Scientist: What surface does this nanobody cover on its target, cysteinyl-tRNA synthetase? Both chains are numbered sequentially, with no antibody scheme.

The target sequence: MMEFNMFNYLKLKGLDNSELAKHFEKIDETNENINSILEKNPGAILKEIKVTYLDEEKKHIQFDINIEVVNN

The starting binder: DVQLVESGGGLVQPGGSLRLSCAASGFTSSIRSMGWFRQAPGKEREFIGAIRWSKGKAYYAVSEKGRFTISRDNSKNTLYLQMNSLRPEDTAVYYCAAYVEGGEEDDYGGFNYWGQGTLVTVSS

Predicted structure:
């Protein structure tokens, strides 16, 4: 299926099981969007996923996705 | 109001397989995601993986080298966990959970409805 697995990426970035479960739908939706972009743009490079919590209670997570799309 | 009923737990030998089921009932149209957790004695509850209900594709937080498969049957509002090549360390209470839109937040954020759990014991 899709090769990029955002759950594994976020685990390496230090998110624990509780955080992954809490934000499952947003992570899954973002993962689909990333893989769609990479599939539609051969040669595109995922440069960074920046993770920000918008509140102290960690209820609202934000992902800023940096994908470089190159023309050949 | 959503109810989750788990089944399929029991005693199984190492190397064996079990399929757990979780039937959802009530206001199931409000379910956004369903997933599986487990808790071994003396350990924290571990997220296994989940499915976003609208699309049916499963995602896994635990790397079990393909031993576990999460699936669903939309026509029966039922979530499954197929466990193969079971090991004694898989012994735990397995919980089905649902993220229901508009529900109260709990310790696991969006997963706000829980089954009672079903015990899986892997022992020779």
């Amino acid at each position: 299926m899709m090769e990029f697995n955002m759950f594994n990426y976020l685990k390496l970035k230090g998110l624990d099981n509780s955080e992954l479960a809490k934000h499952f739908e947003k992570i899954d939706e973002t993962n689909e969007n990333i893989n769609s972009i990479l599939e539609k743009n051969p040669g595109a490079i995922l440069k960074e996923i920046k993770v920000t919590y918008l509140d102290e209670e960690k209820k609202h997570i934000q992902f800023d996705i940096n994908i470089e799309v190159v023309n050949n | 109001d959503v109810q989750l009923v788990e089944s399929g737990g029991g005693l199984v030998q190492p190397g064996g397989s079990l399929r757990l089921s979780c039937a959802a009932s009530g206001f199931t149209s409000s379910i956004r995601s369903m997933g599986w957790f487990r808790q071994a004695p003396g350990k924290e509850r571990e997220f296994i993986g989940a499915i976003r209900w609208s699309k049916g594709k499963a995602y896994y937080a635990v790397s079990e080298k393909g031993r576990f498969t999460i699936s669903r049957d939309n026509s029966k509002n039922t979530l499954y966990l197929q466990m193969n090549s079971l090991r004694p360390e898989d012994t735990a209470v397995y919980y089905c959970a649902a993220y229901v839109e508009g529900g109260e937040e709990d310790d696991y954020g969006g997963f706000n409805y829980w089954g009672q759990g079903t015990l899986v014991t892997v022992s020779s």

Colleague: A mostly helical face, where the target's hydrophobic F7, L20, A21 and F24 lie beside its acidic E25, D28, E29 and E32. All structures and binding effects here are computed and would need experiments to confirm them.

Scientist: Binder Y99, in the CDR3 loop, rests against target E25. Verdict on Y to D at position 99?

Colleague: Neutral, by prediction, so the starting design stays. D99 puts a negative charge near E25, yet neither that nor losing the ring seems to cost much.

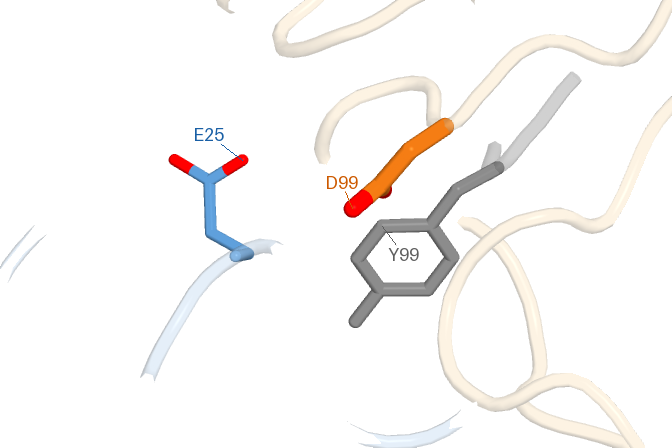
Y to D at position 99 beside target E25, with the old side chain gray, the new one orange and the target blue. Throughout, dashed lines are the polar contacts of just the one model drawn; the discussion ignores those that don't recur across predictions.

Scientist: Binder S33, in CDR1, touches target F24 and hydrogen-bonds to E25. Does S to L at position 33 weaken binding?

Colleague: Yes, it is predicted to be weaker, and is dropped. No reliable bound structure emerges; leucine may fit poorly where a small hydroxyl sits.

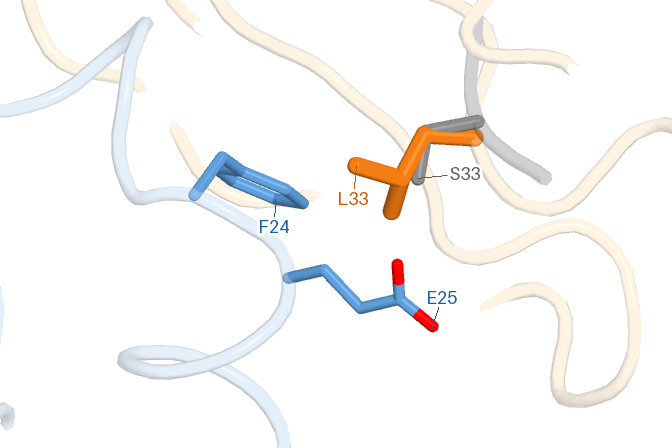
S to L at position 33, with target F24 and E25.

Scientist: Back to binder Y99, against target E25. With Y to V at position 99, is binding tighter, looser or the same?

Colleague: Tighter, as modelled, making this the best design so far. V99 also rests against E25, so the contacts don't explain the gain.

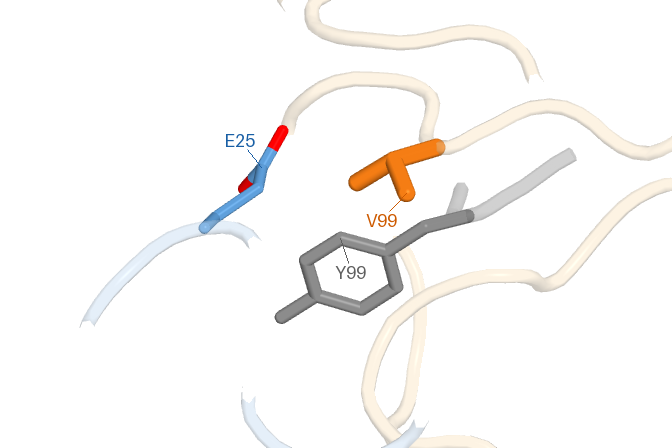
Y to V at position 99, with target E25.

Scientist: Binder S33 now touches both target F24 and E25, keeping its hydrogen bond. S to N at position 33: keep or toss?

Colleague: Toss; predicted binding worsens sharply. The candidate has no dependable placement on the target. In these surroundings, the longer amide may be unable to stand in for serine.

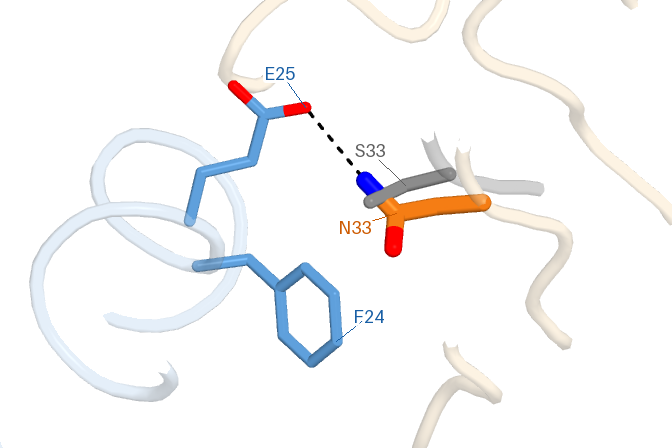
S to N at position 33, with target F24 and E25.

Scientist: Binder K55, in CDR2, forms a salt bridge with target E32. Verdict on K to E at position 55?

Colleague: Detrimental in the prediction, so lysine stays. E55 sits near E32, probably turning attraction into repulsion. Binder S33 also loses its hydrogen bond to target E25, though binder G109 gains a backbone bond to target K22.

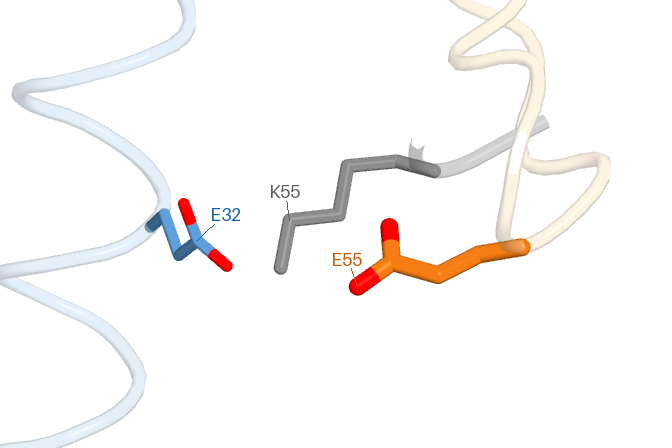
K to E at position 55, with target E32.

Scientist: Binder R32 in CDR1 and K57 in CDR2 form salt bridges with target E25 and E3 respectively, while G109 in CDR3 grazes target K22. Is binding weaker with R to N at position 32, K to I at position 57 and G to H at position 109?

Colleague: Yes, far weaker by prediction, and all are discarded. No convincing complex appears. Removing positive charges from beside an acidic surface could be responsible, but no replacement can be singled out.

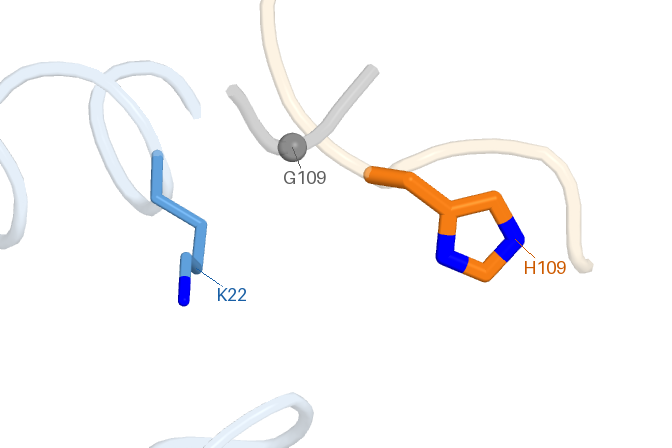
G to H at position 109, with target K22.

Scientist: Binder A50, in CDR2, lies against target F24. Tighter, looser or the same with A to L at position 50?

Colleague: Much looser, as computed, so alanine stays. The binding arrangement is unresolved; the space beside F24 may fit little more than a methyl group.

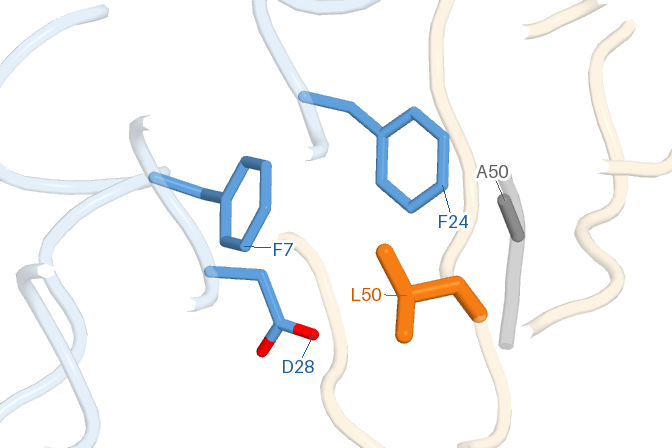
A to L at position 50, with target F7, F24 and D28.

Scientist: Binder R52, in CDR2, pairs with target D28 and E32. In CDR3, G109 brushes target K22 and F111 contacts target F24. Keep or toss R to E at position 52, G to L at position 109 and F to R at position 111?

Colleague: Toss; expected binding falls steeply, with no trustworthy structure. An acid facing acids and a charge facing a hydrophobic ring are both plausible causes.

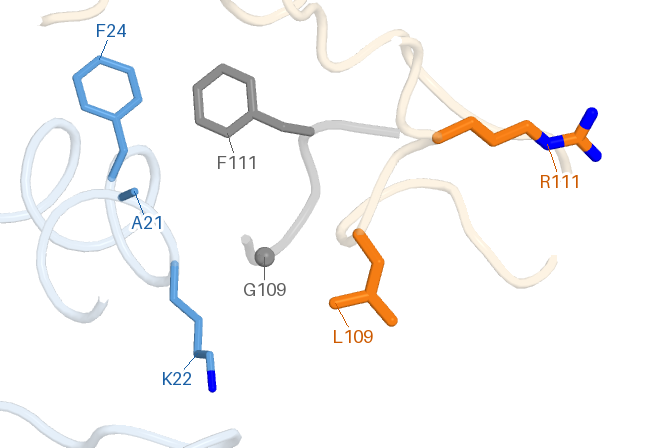
G to L at position 109 and F to R at position 111, overlaid on the earlier design's pose, with target A21, K22 and F24.

Scientist: Binder S33 contacts target F24 and E25, binder K55 pairs with target E32, and D107 in CDR3 skims target K22. Verdict on S to N at position 33, K to R at position 55 and D to Q at position 107?

Colleague: Beneficial, the predictions say, and this becomes the best design so far. N33 touches target F24 and hydrogen-bonds to D28, R55 bridges target E3 and E32, and Q107 still skims K22. Binder R32 gains a salt bridge to target D28, while binder R52 loses its bridge to E32. Asparagine alone fares badly, so its effect apparently depends on the accompanying replacements.

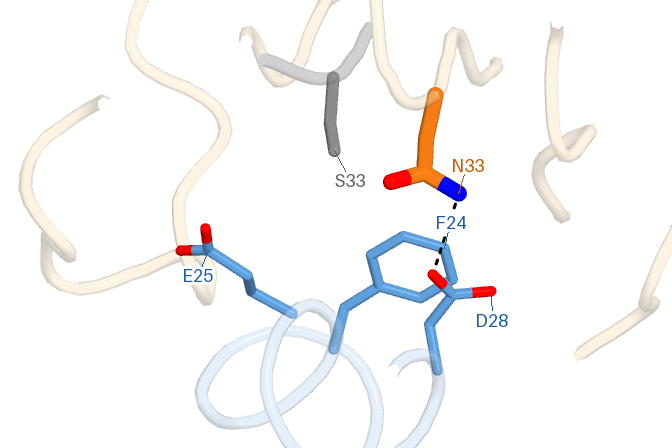
S to N at position 33, with target F24, E25 and D28.

Scientist: Binder Q107 and G110 lightly touch target K22 and E25 respectively, and binder F111 meets target F24. Do Q to E at position 107, G to R at position 110 and F to M at position 111 weaken binding?

Colleague: Yes, greatly in the model, so none is kept. Without a credible complex the cause is unclear, though losing the aromatic ring or glycine's flexibility could matter.

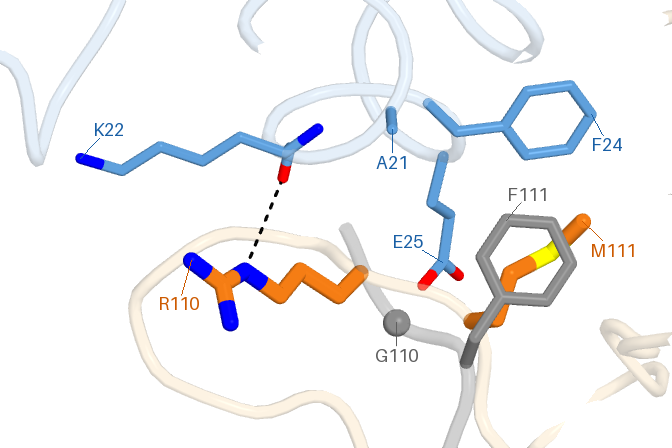
F to M at position 111 and G to R at position 110, with target A21, K22, F24 and E25.

Scientist: Binder R32 bridges target E25 and D28 and hydrogen-bonds to E25's backbone. R to K at position 32: tighter, looser or the same?

Colleague: Looser, by prediction, so arginine stays. K32 pairs with target E25 and E29 but lacks the backbone bond, and binder G109 loses backbone bonds to target A21 and E25. Charge alone seems insufficient; arginine's branched tip can donate hydrogen bonds in a way lysine cannot copy.

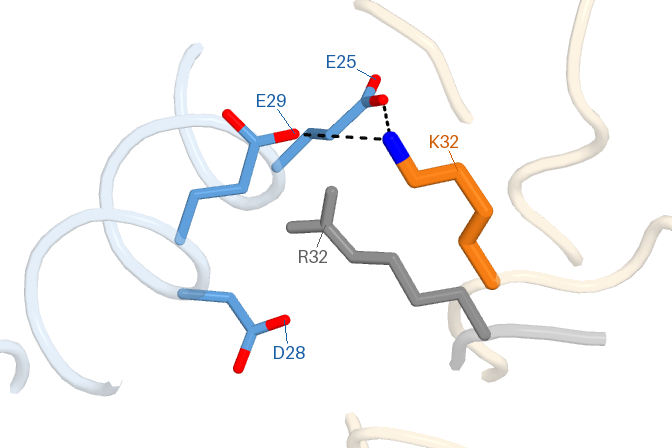
R to K at position 32, with target E25, D28 and E29.

Scientist: With binder R32 still holding target E25 and D28, keep or toss R to Y at position 32?

Colleague: Toss; computed binding is far worse. The candidate finds no clear docking position, perhaps because tyrosine cannot form those salt bridges.

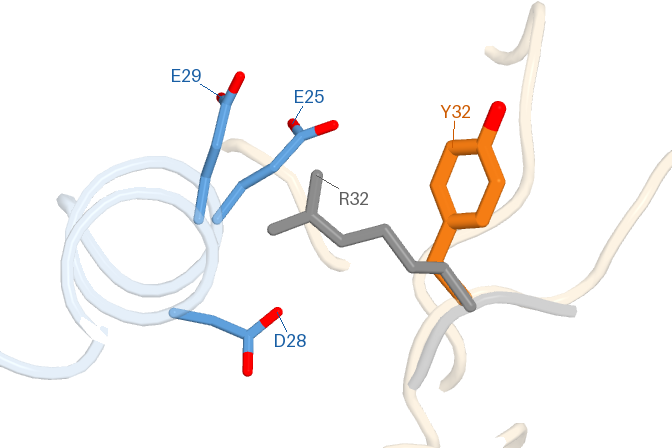
R to Y at position 32, overlaid on the earlier design's pose, with target E25, D28 and E29.

Scientist: Besides that arginine, binder G109 bonds backbone to backbone with target A21, K22 and E25, while E105 in CDR3 has no lasting contact. Verdict on R to I at position 32, E to Y at position 105 and G to M at position 109?

Colleague: Strongly detrimental, as predicted, and not carried forward. The bound geometry is uncertain. Losing arginine may be enough, but methionine could also disturb the close backbone approach.

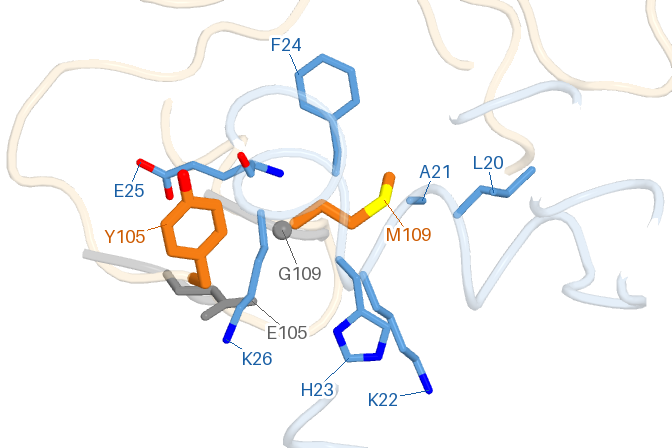
G to M at position 109 and E to Y at position 105, overlaid on the earlier design's pose, with target L20 through K26.

Scientist: Binder Y59, in CDR2, touches target F7 and hydrogen-bonds to N31 and E32. Does Y to D at position 59 make a weaker binder?

Colleague: Yes, weaker in the model, so tyrosine stays. D59 still touches F7 but lies near target D28, which probably repels it. Binder R32 also loses its bridge to D28.

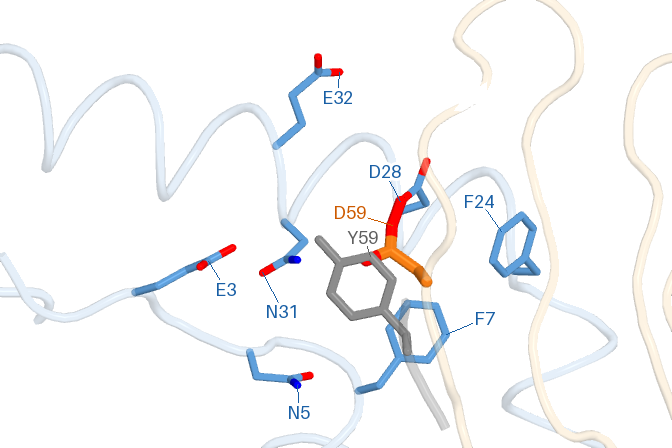
Y to D at position 59, with target residues including F7, D28, N31 and E32.

Scientist: Binder K57 has a salt bridge with target E3. Tighter, looser or the same with K to Y at position 57?

Colleague: Tighter, by prediction, and it is now the best design so far. Y57 lies against E3 and hydrogen-bonds to target E32, while binder Y59 gains contact with target F24 and a hydrogen bond to D28. The new ring may help seat its neighbour.

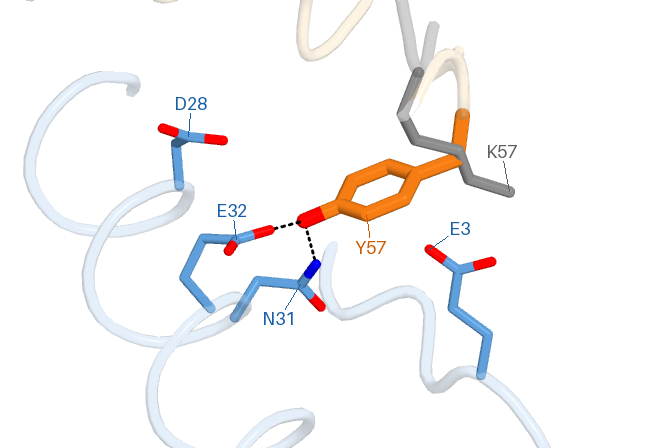
K to Y at position 57, with target E3, D28, N31 and E32.

Scientist: Binder N33 contacts target F24 and D28. In CDR3, Y108 rests on target A21 and G109 bonds to target E25's backbone. Keep or toss N to Y at position 33, Y to S at position 108 and G to L at position 109?

Colleague: Toss; modelled binding drops a long way. Y33 keeps the D28 hydrogen bond and adds packing, but S108 makes no stable contact, and L109 trades the backbone bond for contact with target S18. Binder R32 loses its D28 bridge too. Together, the losses probably outweigh the extra packing.

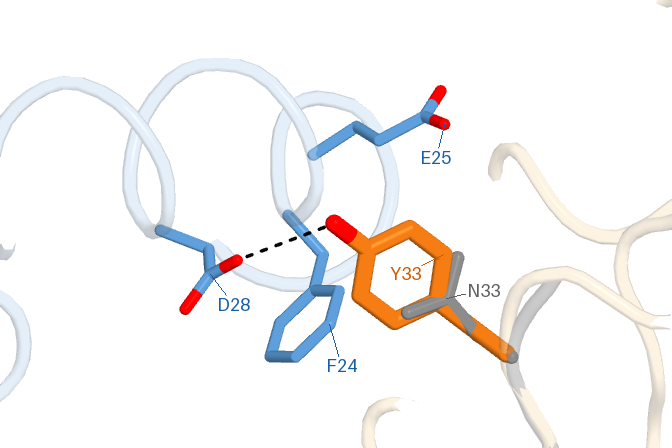
N to Y at position 33, with the old binder overlaid on the new pose beside target F24, E25 and D28.

Scientist: In the best design so far, binder R32 holds target D28 and E25's backbone. Verdict on R to Y at position 32 in this setting?

Colleague: Highly detrimental again in the prediction, so arginine remains. No well-defined complex results, suggesting that the interface still depends on that side chain.

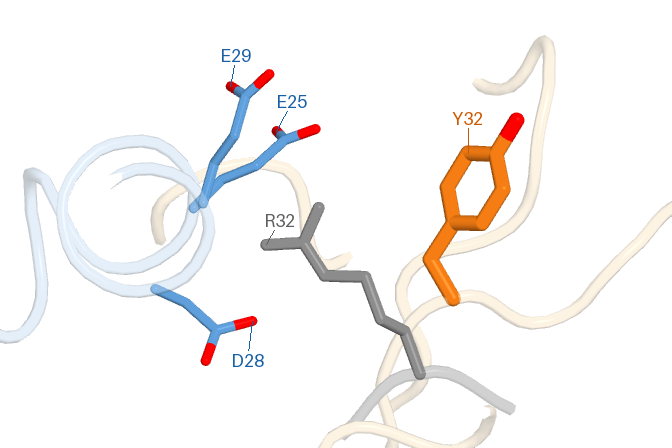
R to Y at position 32, with target E25, D28 and E29.

Scientist: Binder Y59 now touches target F7 and F24 and hydrogen-bonds to D28 and N31. Does Y to F at position 59 weaken binding?

Colleague: Not weaker, just about equivalent as computed, and tyrosine is retained. F59 loses those hydrogen bonds and sits against target M2, N5 and F7. Different packing may compensate for the missing hydroxyl.

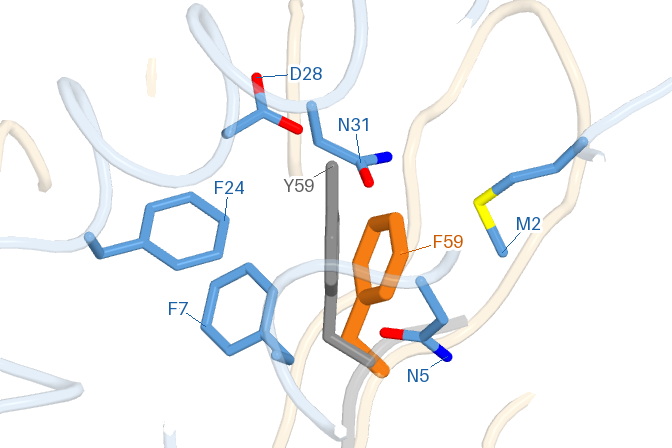
Y to F at position 59, with target M2, N5, F7, F24, D28 and N31.

Scientist: Binder G110 only grazes target E25. G to N at position 110: tighter, looser or the same?

Colleague: Looser, by prediction, so glycine stays. N110 contacts E25 and hydrogen-bonds to target K22's backbone, but binder G109 loses its backbone bond to E25. Glycine may permit the loop shape that bond needs.

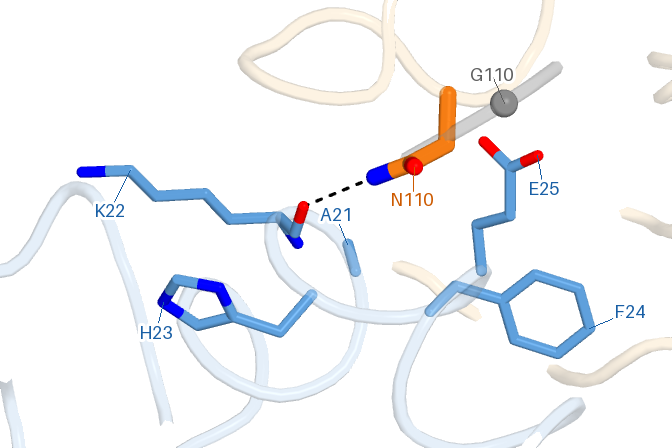
G to N at position 110, with target A21 through E25.

Scientist: Which design is best overall?

Colleague: The one carrying N33, R55, Y57, V99 and Q107. It is predicted to bind far better than the start, with moderate confidence in the modelled interface.

Its sequence: DVQLVESGGGLVQPGGSLRLSCAASGFTSSIRNMGWFRQAPGKEREFIGAIRWSRGYAYYAVSEKGRFTISRDNSKNTLYLQMNSLRPEDTAVYYCAAVVEGGEEDQYGGFNYWGQGTLVTVSS

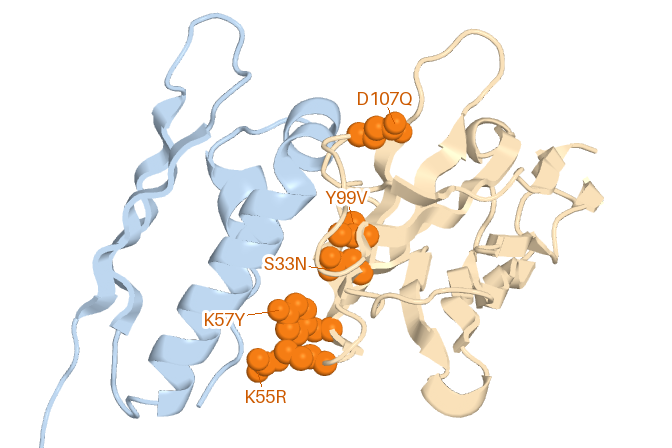
The final complex, with the target pale blue, the binder pale orange and side chains that differ from the start as orange spheres.

Scientist: So what does this target want from a binder?

Colleague: The predictions favor positive charges and hydrogen-bond donors along the acidic helix. Binder R32 and R52 pair with target D28, and binder R55 with target E32 and E39. At position 32, even lysine falls short. Binder N33 also bonds to D28, but is favored only in the company of R55 and Q107.

Around target F24, they favor a close hydrophobic fit from binder F47, A50, V99 and F111, with position 50 kept small. Tyrosine suits binder position 57, and either tyrosine or phenylalanine suits 59. Glycines at binder positions 109 and 110 appear to let the backbone approach target E25, although 109 is never changed alone.

The predictions argue against acids at binder positions 55 and 59, leucine at 33 or 50, and added contacts that come at the expense of the existing backbone hydrogen bonds.